# Side-chain choices in a minibinder against FlgA

The target is FlgA from Hyphomicrobium, the flagellar basal body P-ring formation protein. Its site is a largely hydrophobic stretch of β-strands with a polar loop alongside.

Target sequence: MVALCFGSRSAHLIAAVFCLAGALPAHAGQVLLPVPRVTIYPGQVIEKGMLVDRAFRSGSAEQAVATTSSDGLIGKVARQTLLPGRPVTQAALRAPHAITQGQAAMVIFQSGALTITGSAIALQSGATGDVVSVRNVDSGRIIKGTIGSDGAVHVGGP

Starting minibinder: SEKEFLEMIKIAVKALLMLGFSEKTIRKVLRALLKGEGYSPKEQEKIINKTMKEFKKKHKKMMAEKEQQ

This is the structural model for those sequences.
Amino acid sequence: MVALCFGSRSAHLIAAVFCLAGALPAHAGQVLLPVPRVTIYPGQVIEKGMLVDRAFRSGSAEQAVATTSSDGLIGKVARQTLLPGRPVTQAALRAPHAITQGQAAMVIFQSGALTITGSAIALQSGATGDVVSVRNVDSGRIIKGTIGSDGAVHVGGP
Amino acid sequence: SEKEFLEMIKIAVKALLMLGFSEKTIRKVLRALLKGEGYSPKEQEKIINKTMKEFKKKHKKMMAEKEQQ
Repeated sequence: MVALCFGSRSAHLIAAVFCLAGALPAHAGQVLLPVPRVTIYPGQVIEKGMLVDRAFRSGSAEQAVATTSSDGLIGKVARQTLLPGRPVTQAALRAPHAITQGQAAMVIFQSGALTITGSAIALQSGATGDVVSVRNVDSGRIIKGTIGSDGAVHVGGP
Repeated sequence: SEKEFLEMIKIAVKALLMLGFSEKTIRKVLRALLKGEGYSPKEQEKIINKTMKEFKKKHKKMMAEKEQQ
């Protein structure tokens, strides 16, 4: 019973022993973080086979800046070289492009029940949620819109 | 009702302008919509010309303001 040990001076020596035993925190103070198994170059999509879990000290600087699960890495694109064995920060990642520069894209206007669509050419690459410029094929005019999860460019939204 | 239809026409013209469609295409779309609602060719052109004149003025002003940003 832990409470009985705290009530006596002999309990202080026993508590010191427990503190020393608890001061072997290497196994209790470790966290597994996903790290690259190989060098991942800028523009590469991170795949499951590129990652391995590595133990780091709990409360370390590496844990503080790291992406903590492989699910947060897989499918993302490296923005910079990712070295093997080092934790990956969110700043080193980007979402994959939903629209590539020069790609044909659909532009959409929606207001209430009214939906109007058109054909355009992307002038910029971007991921979902990015504002990009596109050229309407009808007039050649450049317009801006937001890339939706549907892969279309939404114009005149909120 | 006719009021609801004409209001939809105004929203459609705004949308087509914002999407960057040409005046030729916008007029073609409006003719199709007005014909489908039963307007005569004479009425179609009258409504189209009035609507396009109004929105060309608004659109030109709005685009000039965006270019200054």

The 69-residue binder lays helix 1 across target residues Val107, Phe109, Leu114, Ile116 and Val155, while the following loop and the start of helix 2 meet Asp138 and Ser139. Throughout, residues numbered above 100 are the target's and the rest are the binder's.

All structures and binding outcomes here are computed, with no experiments behind them. Each variant is built on and compared with the best design so far, called the template.

## Variant 1: p.Leu19Tyr

Leu19 ends helix 1, resting against Val107, Phe109, Ile116 and Val155, with a backbone hydrogen bond to Asn136. If we introduce p.Leu19Tyr, we see looser predicted binding, so the template stands. The variant has no reliable modelled position on the target; tyrosine is probably too large for this hydrophobic pocket.

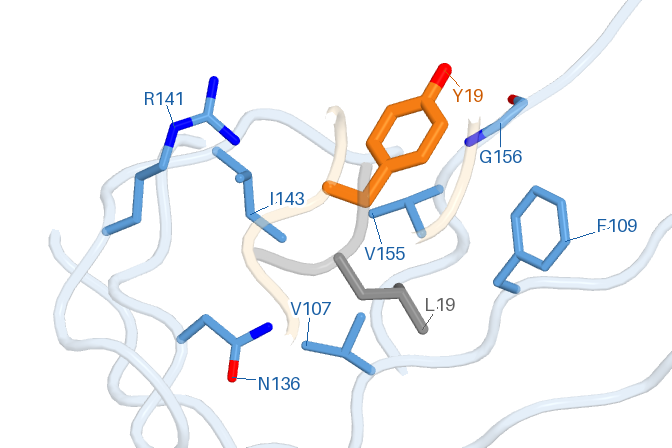
p.Leu19Tyr near Val107, Phe109 and Val155, with the old side chain gray, the new one orange and target residues blue. These views use one predicted model apiece and draw its polar contacts as dashes; a bond that most other predictions lack is treated as absent in the text.

## Variant 2: p.Ala12Ser and p.Ala15Gly

In helix 1, Ala12 grazes Leu114 and Ile116, and Ala15 sits against Phe109. The predicted outcome of the two mutations is a large gain of affinity, and this becomes the template.

Ser12 and Gly15 make only faint contact themselves, but Ile11 now reaches Phe109, and Leu19 adds Ile108 and Thr117. Removing the methyl at position 15 may let the helix settle closer, although this variant cannot separate the two mutations.

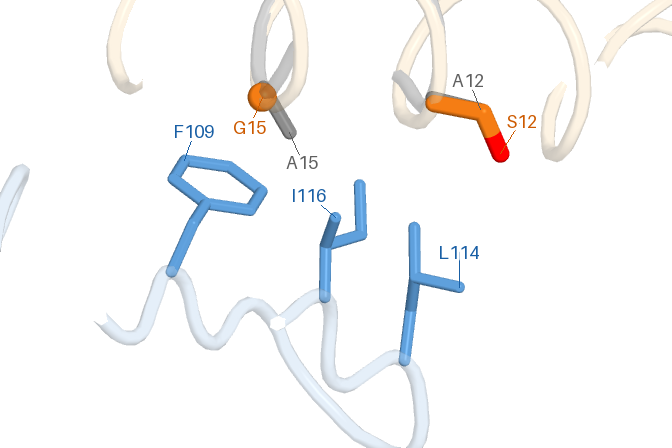
p.Ala15Gly and p.Ala12Ser opposite Phe109, Leu114 and Ile116.

## Variant 3: p.Ser12Ala and p.Ile26Met

Ser12 brushes Leu114 and Ile116, while Ile26 in helix 2 has no lasting target contact. With both mutated, predicted binding stays put, as does the template. Ala12 touches as lightly as serine, and Met26 stays off the interface. Since the serine seems dispensable, Gly15 is the likelier source of the previous gain.

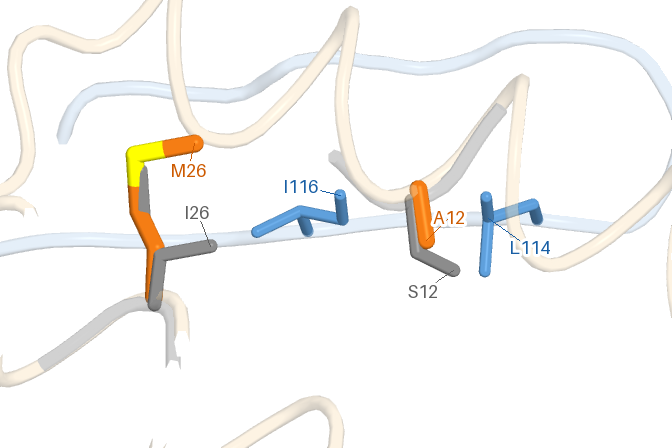
p.Ser12Ala and p.Ile26Met, shown with Leu114 and Ile116.

## Variant 4: p.Ile11Arg and p.Leu16Lys

Along helix 1, Ile11 covers Phe109 and Leu114, and Leu16 leans on Ile116. The modelled grip of this double variant loosens, and we keep the template. Lys16 still lies against Ile116, but Arg11 only skims Phe109, Ser111, Leu114 and Ile116. Lost packing or charge beside a hydrophobic patch could be responsible, and either mutation may contribute.

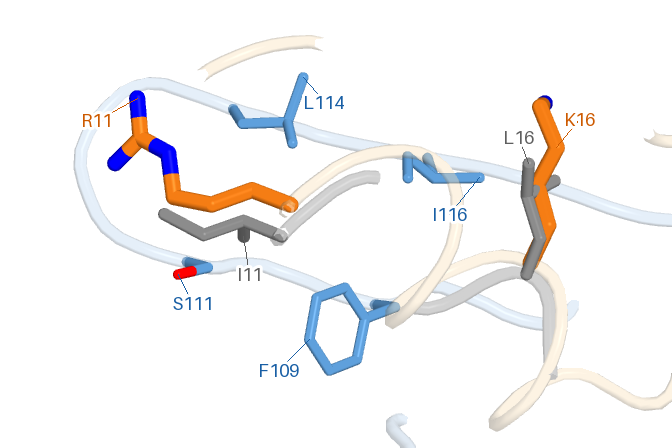
p.Ile11Arg and p.Leu16Lys with Phe109, Ser111, Leu114 and Ile116.

## Variant 5: p.Ser12Tyr and p.Gly20Thr

Ser12 lightly touches Leu114 and Ile116; Gly20, in the loop, makes a backbone hydrogen bond to Ser139. If we introduce both mutations, predicted binding is far looser, and neither is kept.

Tyr12 presses on Leu114 and Ile116, and Thr20 adds a hydrogen bond to Ser139 and contact with Arg141 and Ile143. However, Ile11 loses Phe109 and Leu19 loses Ile108. Added bulk at either position may lever the helix out of place.

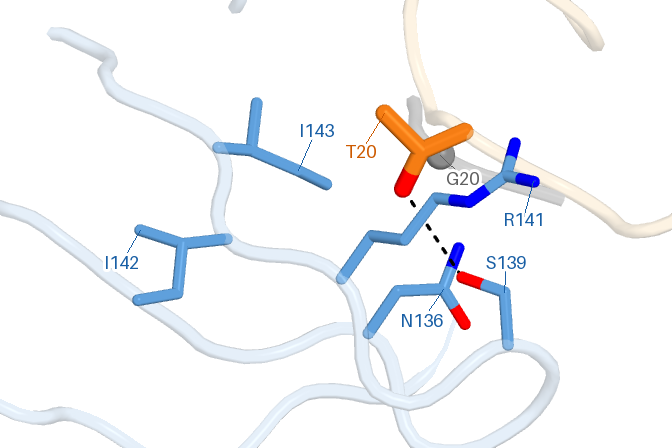
p.Gly20Thr beside Ser139, Arg141 and Ile143.

## Variant 6: p.Phe21Leu

The loop residue Phe21 lies over Gly118 and Asp138 and makes a backbone hydrogen bond to Arg141. For p.Phe21Leu, the prediction is a large loss of affinity, so Phe21 stays. No dependable bound arrangement emerges. A flat ring can cover the strand backbone exposed at a glycine, which branched leucine probably does poorly.

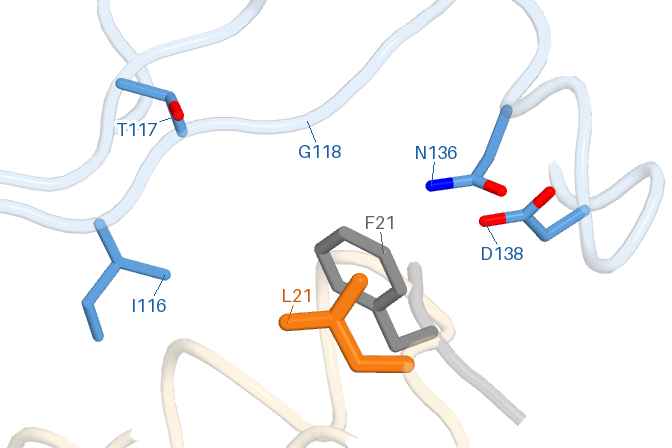
p.Phe21Leu near Thr117, Gly118 and Asp138.

## Variant 7: p.Ser12Val

Ser12 is only just within reach of Leu114 and Ile116. With valine there, expected binding holds level, and the template is unchanged. Val12 makes firmer contact with Leu114, but Ile11 comes off Phe109, so the two effects may cancel.

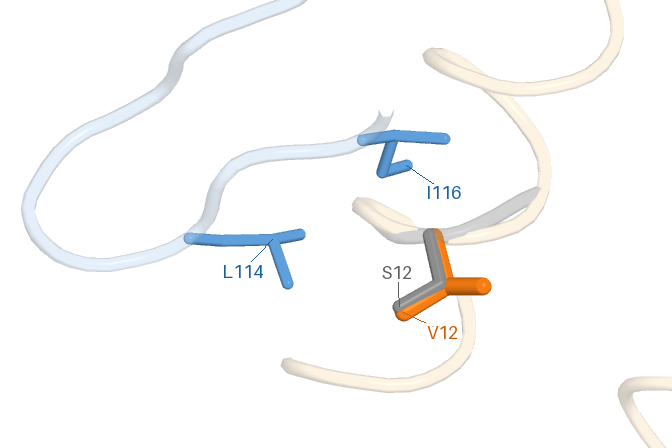
p.Ser12Val facing Leu114 and Ile116.

## Variant 8: p.Phe55Glu

Phe55 sits in helix 3 and makes no sustained contact with FlgA. The predicted grip of the p.Phe55Glu variant tightens, making it the new template. Glu55 is also off the interface, so contacts do not explain the gain. An effect on the binder's own fold or charge is possible, as this helix is rich in lysine.

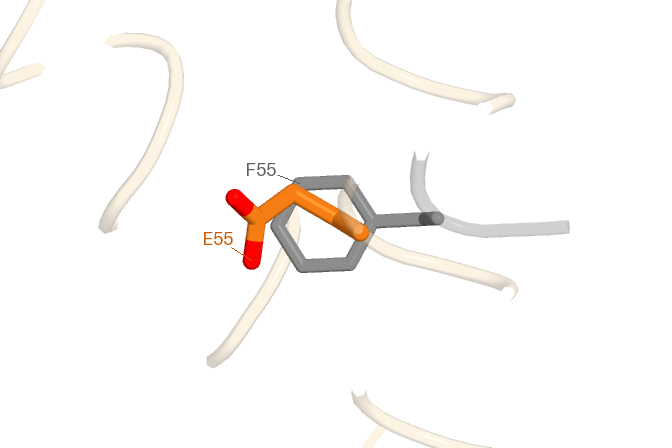
p.Phe55Glu, with no target residue close enough to draw.

## Variant 9: p.Phe21Leu with Glu55 present

In the updated template, Phe21 still covers Gly118 and Asp138, with its backbone bond to Arg141. If we introduce leucine here, modelled binding is far looser, and the mutation is dropped. Again the binder cannot be placed with confidence, suggesting that the need for the ring is independent of position 55.

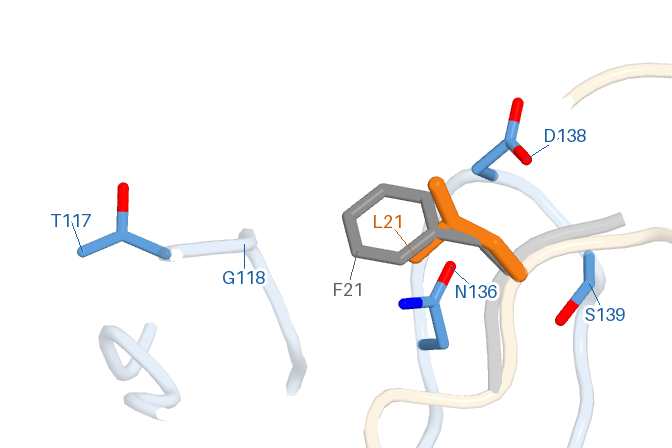
p.Phe21Leu with Gly118, Asn136 and Asp138.

## Variant 10: p.Gly15Ala and p.Leu16Ser

Gly15 skims Phe109 and Ile116, and its neighbour Leu16 rests on Ile116. The predicted outcome for this pair is a large loss of affinity, so the template stands.

Ala15 now presses against Phe109 and Ile116, and Phe21 picks up Thr117, but Ser16 hardly reaches Ile116 and Ile11 loses Phe109. This fits the methyl acting as a spacer, though the smaller, polar residue at 16 may share the blame.

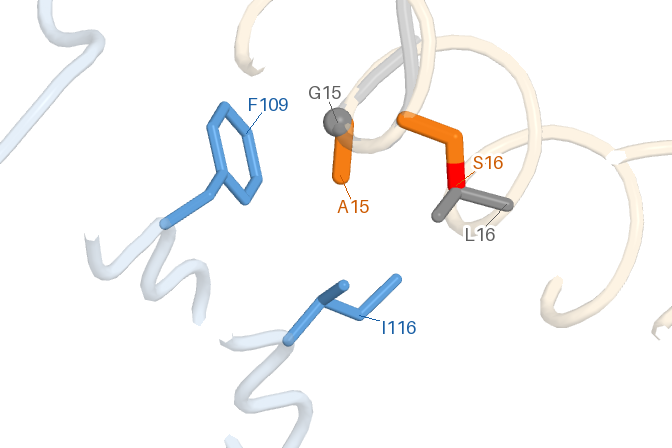
p.Gly15Ala and p.Leu16Ser opposite Phe109 and Ile116.

## Variant 11: p.Met8Phe and p.Gly15Ile

Met8, early in helix 1, grazes Leu114, as Gly15 does Phe109 and Ile116. With these mutations, computed binding goes down sharply, and neither carries forward. There is no trustworthy complex to inspect. Isoleucine crowding Phe109 is a plausible cause, but an effect of Phe8 cannot be excluded.

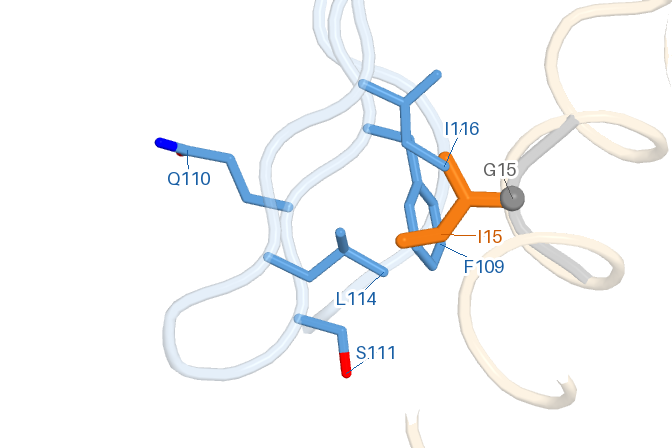
p.Gly15Ile near Phe109, Leu114 and Ile116, with the variant laid onto the template's pose.

## Variant 12: p.Phe21Val

Phe21 spans Gly118 and Asp138 and bonds through the backbone to Arg141. The modelled grip of the valine variant loosens greatly, so we retain phenylalanine. Val21 merely brushes Asn136, while Ser22 loses its backbone hydrogen bond to Asp138 and Thr25 its packing there. The ring seems to hold its neighbours in position as well as making contacts itself.

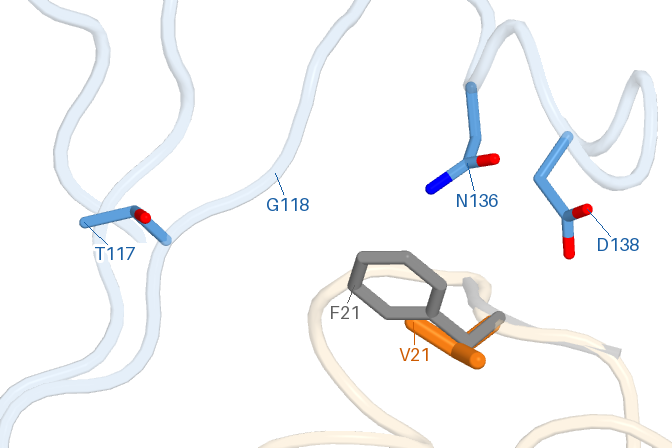
p.Phe21Val near Gly118, Asn136 and Asp138.

## Variant 13: p.Gly20Ala

Gly20 meets the target through a backbone hydrogen bond to Ser139. If we introduce p.Gly20Ala, we see steady predicted binding, and the template keeps glycine. Ala20 preserves that bond and adds both packing and a backbone bond with Arg141. These gains may be offset by Ile11 leaving Phe109 and Met18 leaving Gly156.

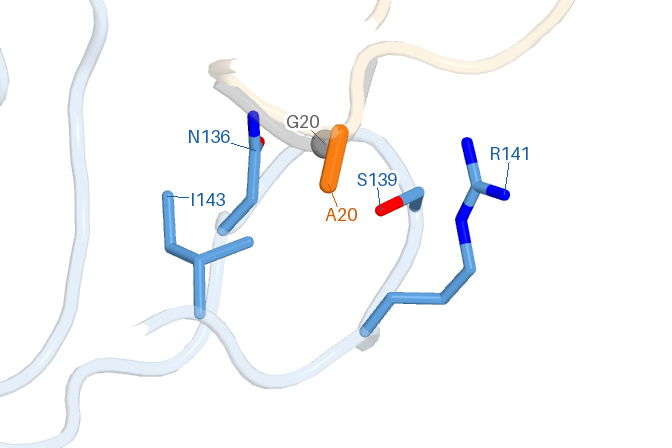
p.Gly20Ala beside Ser139 and Arg141.

## Variant 14: p.Leu19Val and p.Thr25Tyr

Leu19 nestles among Val107, Ile108, Phe109, Ile116, Thr117 and Val155, while Thr25 in helix 2 touches and hydrogen-bonds to Asp138. The prediction for the pair is a loss of affinity, and both are left behind.

Val19 keeps only Val107, Ile116 and the backbone bond to Asn136, and Tyr25 has no stable contact. Lys14 gains Phe109, but Met18 loses Gly156, and the backbone bonds from Phe21 to Arg141 and Ser22 to Asp138 disappear. An underfilled pocket and a weakened hold on Asp138 could both contribute.

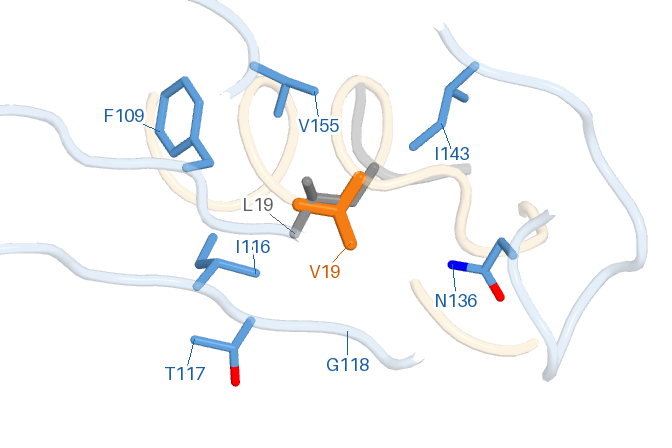
p.Leu19Val among Phe109, Ile116 and Val155.

## Variant 15: p.Leu16Thr

Leu16 has Ile116 as its packing partner. On changing it to threonine, predicted binding stays put, and so does the template. Thr16 still rests on Ile116, presumably because it retains enough nonpolar surface for this contact.

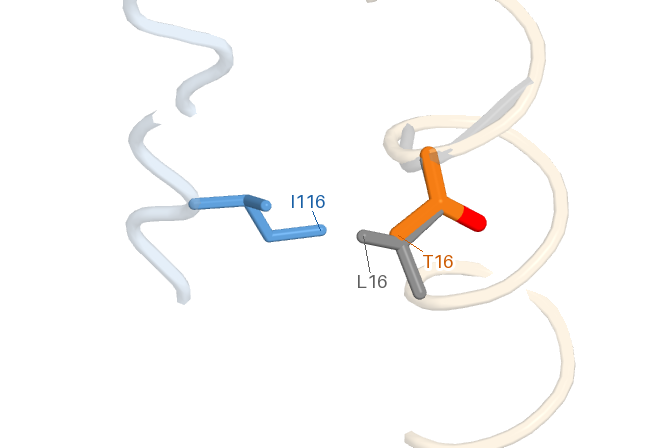
p.Leu16Thr next to Ile116.

## Variant 16: p.Leu16Phe

The same Leu16, lying against Ile116, now becomes aromatic. The expected grip neither tightens nor loosens appreciably, so leucine remains. Phe16 keeps the Ile116 contact, although Phe21 loses its backbone bond to Arg141. Position 16 appears to have room for quite different shapes.

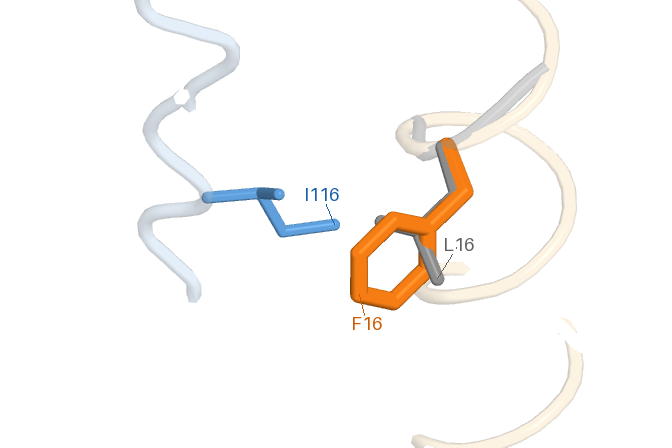
p.Leu16Phe next to Ile116.

## Variant 17: p.Leu19Phe

Leu19 occupies the pocket that includes Val107, Phe109, Ile116 and Val155. If we introduce phenylalanine, predicted binding is far looser, and the template stands. As with tyrosine, no reliable binding geometry emerges. Phenylalanine has no hydroxyl to bury, so ring size and shape are the likely shared problem.

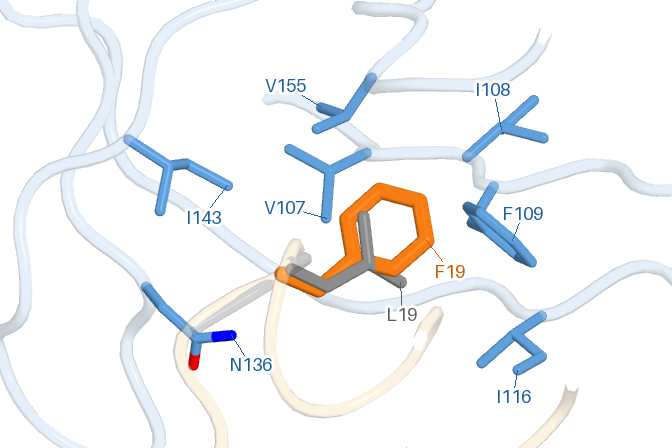
p.Leu19Phe among Val107, Phe109, Ile116 and Val155, with the variant laid onto the template's pose.

## Variant 18: p.Gly20Leu

Gly20 follows directly on helix 1, backbone-bonded to Ser139. The predicted outcome for p.Gly20Leu is a large loss of affinity, so glycine stays.

Leu20 keeps the bond and reaches Arg141 and Ile143, and Lys14 gains Phe109. Meanwhile Ile11 loses Phe109, Met18 loses Gly156 and Leu19 loses Ile108. This resembles the Thr20 variant: a methyl seems to fit here, whereas side chains that press on Ile143 may displace the helix.

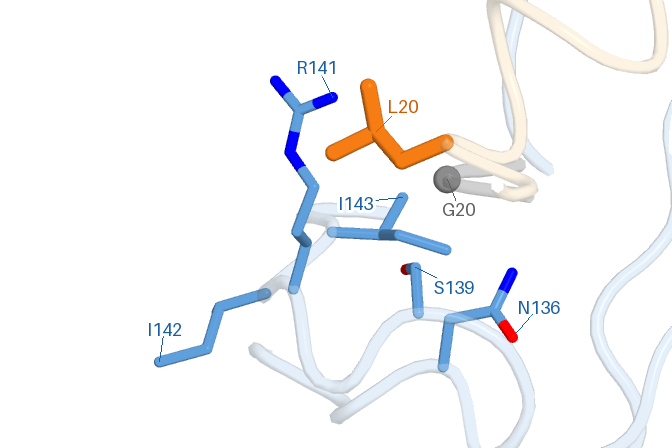
p.Gly20Leu beside Ser139, Arg141 and Ile143.

## Variant 19: p.Gly15Val

Gly15 makes glancing contact with Phe109 and Ile116. With valine in its place, computed binding goes down steeply, and the mutation is not kept. The modelled complex is too uncertain to read contacts from, but the loss belongs to this position alone. A β-branched side chain probably cannot fit between the helix and the target's strands.

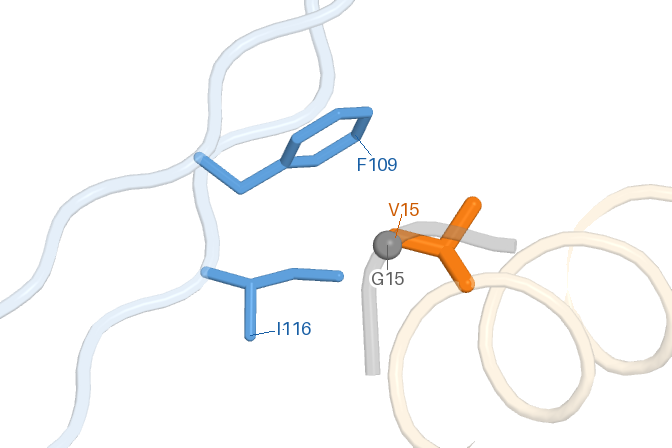
p.Gly15Val opposite Phe109 and Ile116.

## The final design

The best design overall is variant 8, carrying p.Ala12Ser, p.Ala15Gly and p.Phe55Glu. It is predicted to bind far better than the start, with a confidently modelled interface.

Final sequence: SEKEFLEMIKISVKGLLMLGFSEKTIRKVLRALLKGEGYSPKEQEKIINKTMKEEKKKHKKMMAEKEQQ

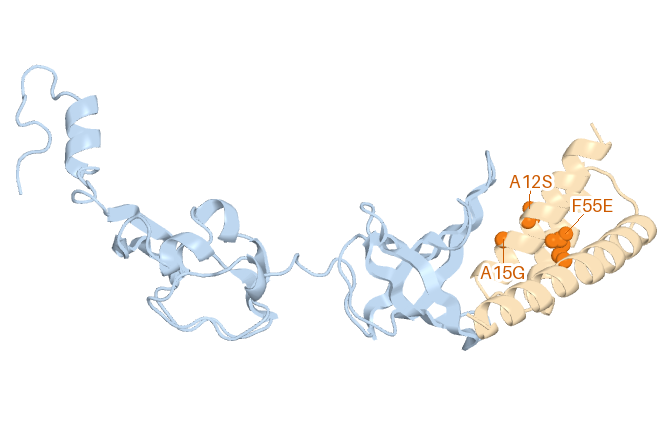
The final complex, with FlgA pale blue, the binder pale orange and side chains that differ from the start as orange spheres.

## What FlgA wants from a binder

The predictions favor a hydrophobic helix face lying close against the target's strands. Leu19 is its anchor, and leucine suits that pocket best among the residues tried. Ile11 covers Phe109 and Leu114, and Met18 meets Phe109, Val155 and Gly156. Between them, glycine is favored at position 15, apparently because it lets the others reach the surface.

In the loop, the predictions favor glycine or alanine at 20 and the phenylalanine ring at 21, over Gly118. The small hydroxyl-bearing Ser22 and Thr25 hydrogen-bond to Asp138, though neither is tested alone. There is more freedom at 12 (serine, alanine or valine) and 16 (leucine, threonine or phenylalanine). Away from the interface, glutamate is preferred to phenylalanine at 55.

The models argue against branched residues at 15, aromatic rings at 19, bulk at 20 and aliphatic replacements at 21. Less certainly, since the mutations come paired, they also disfavor positive charges at 11 and 16. On this surface, a new contact tends to bring no predicted benefit when it comes with lost packing along helix 1.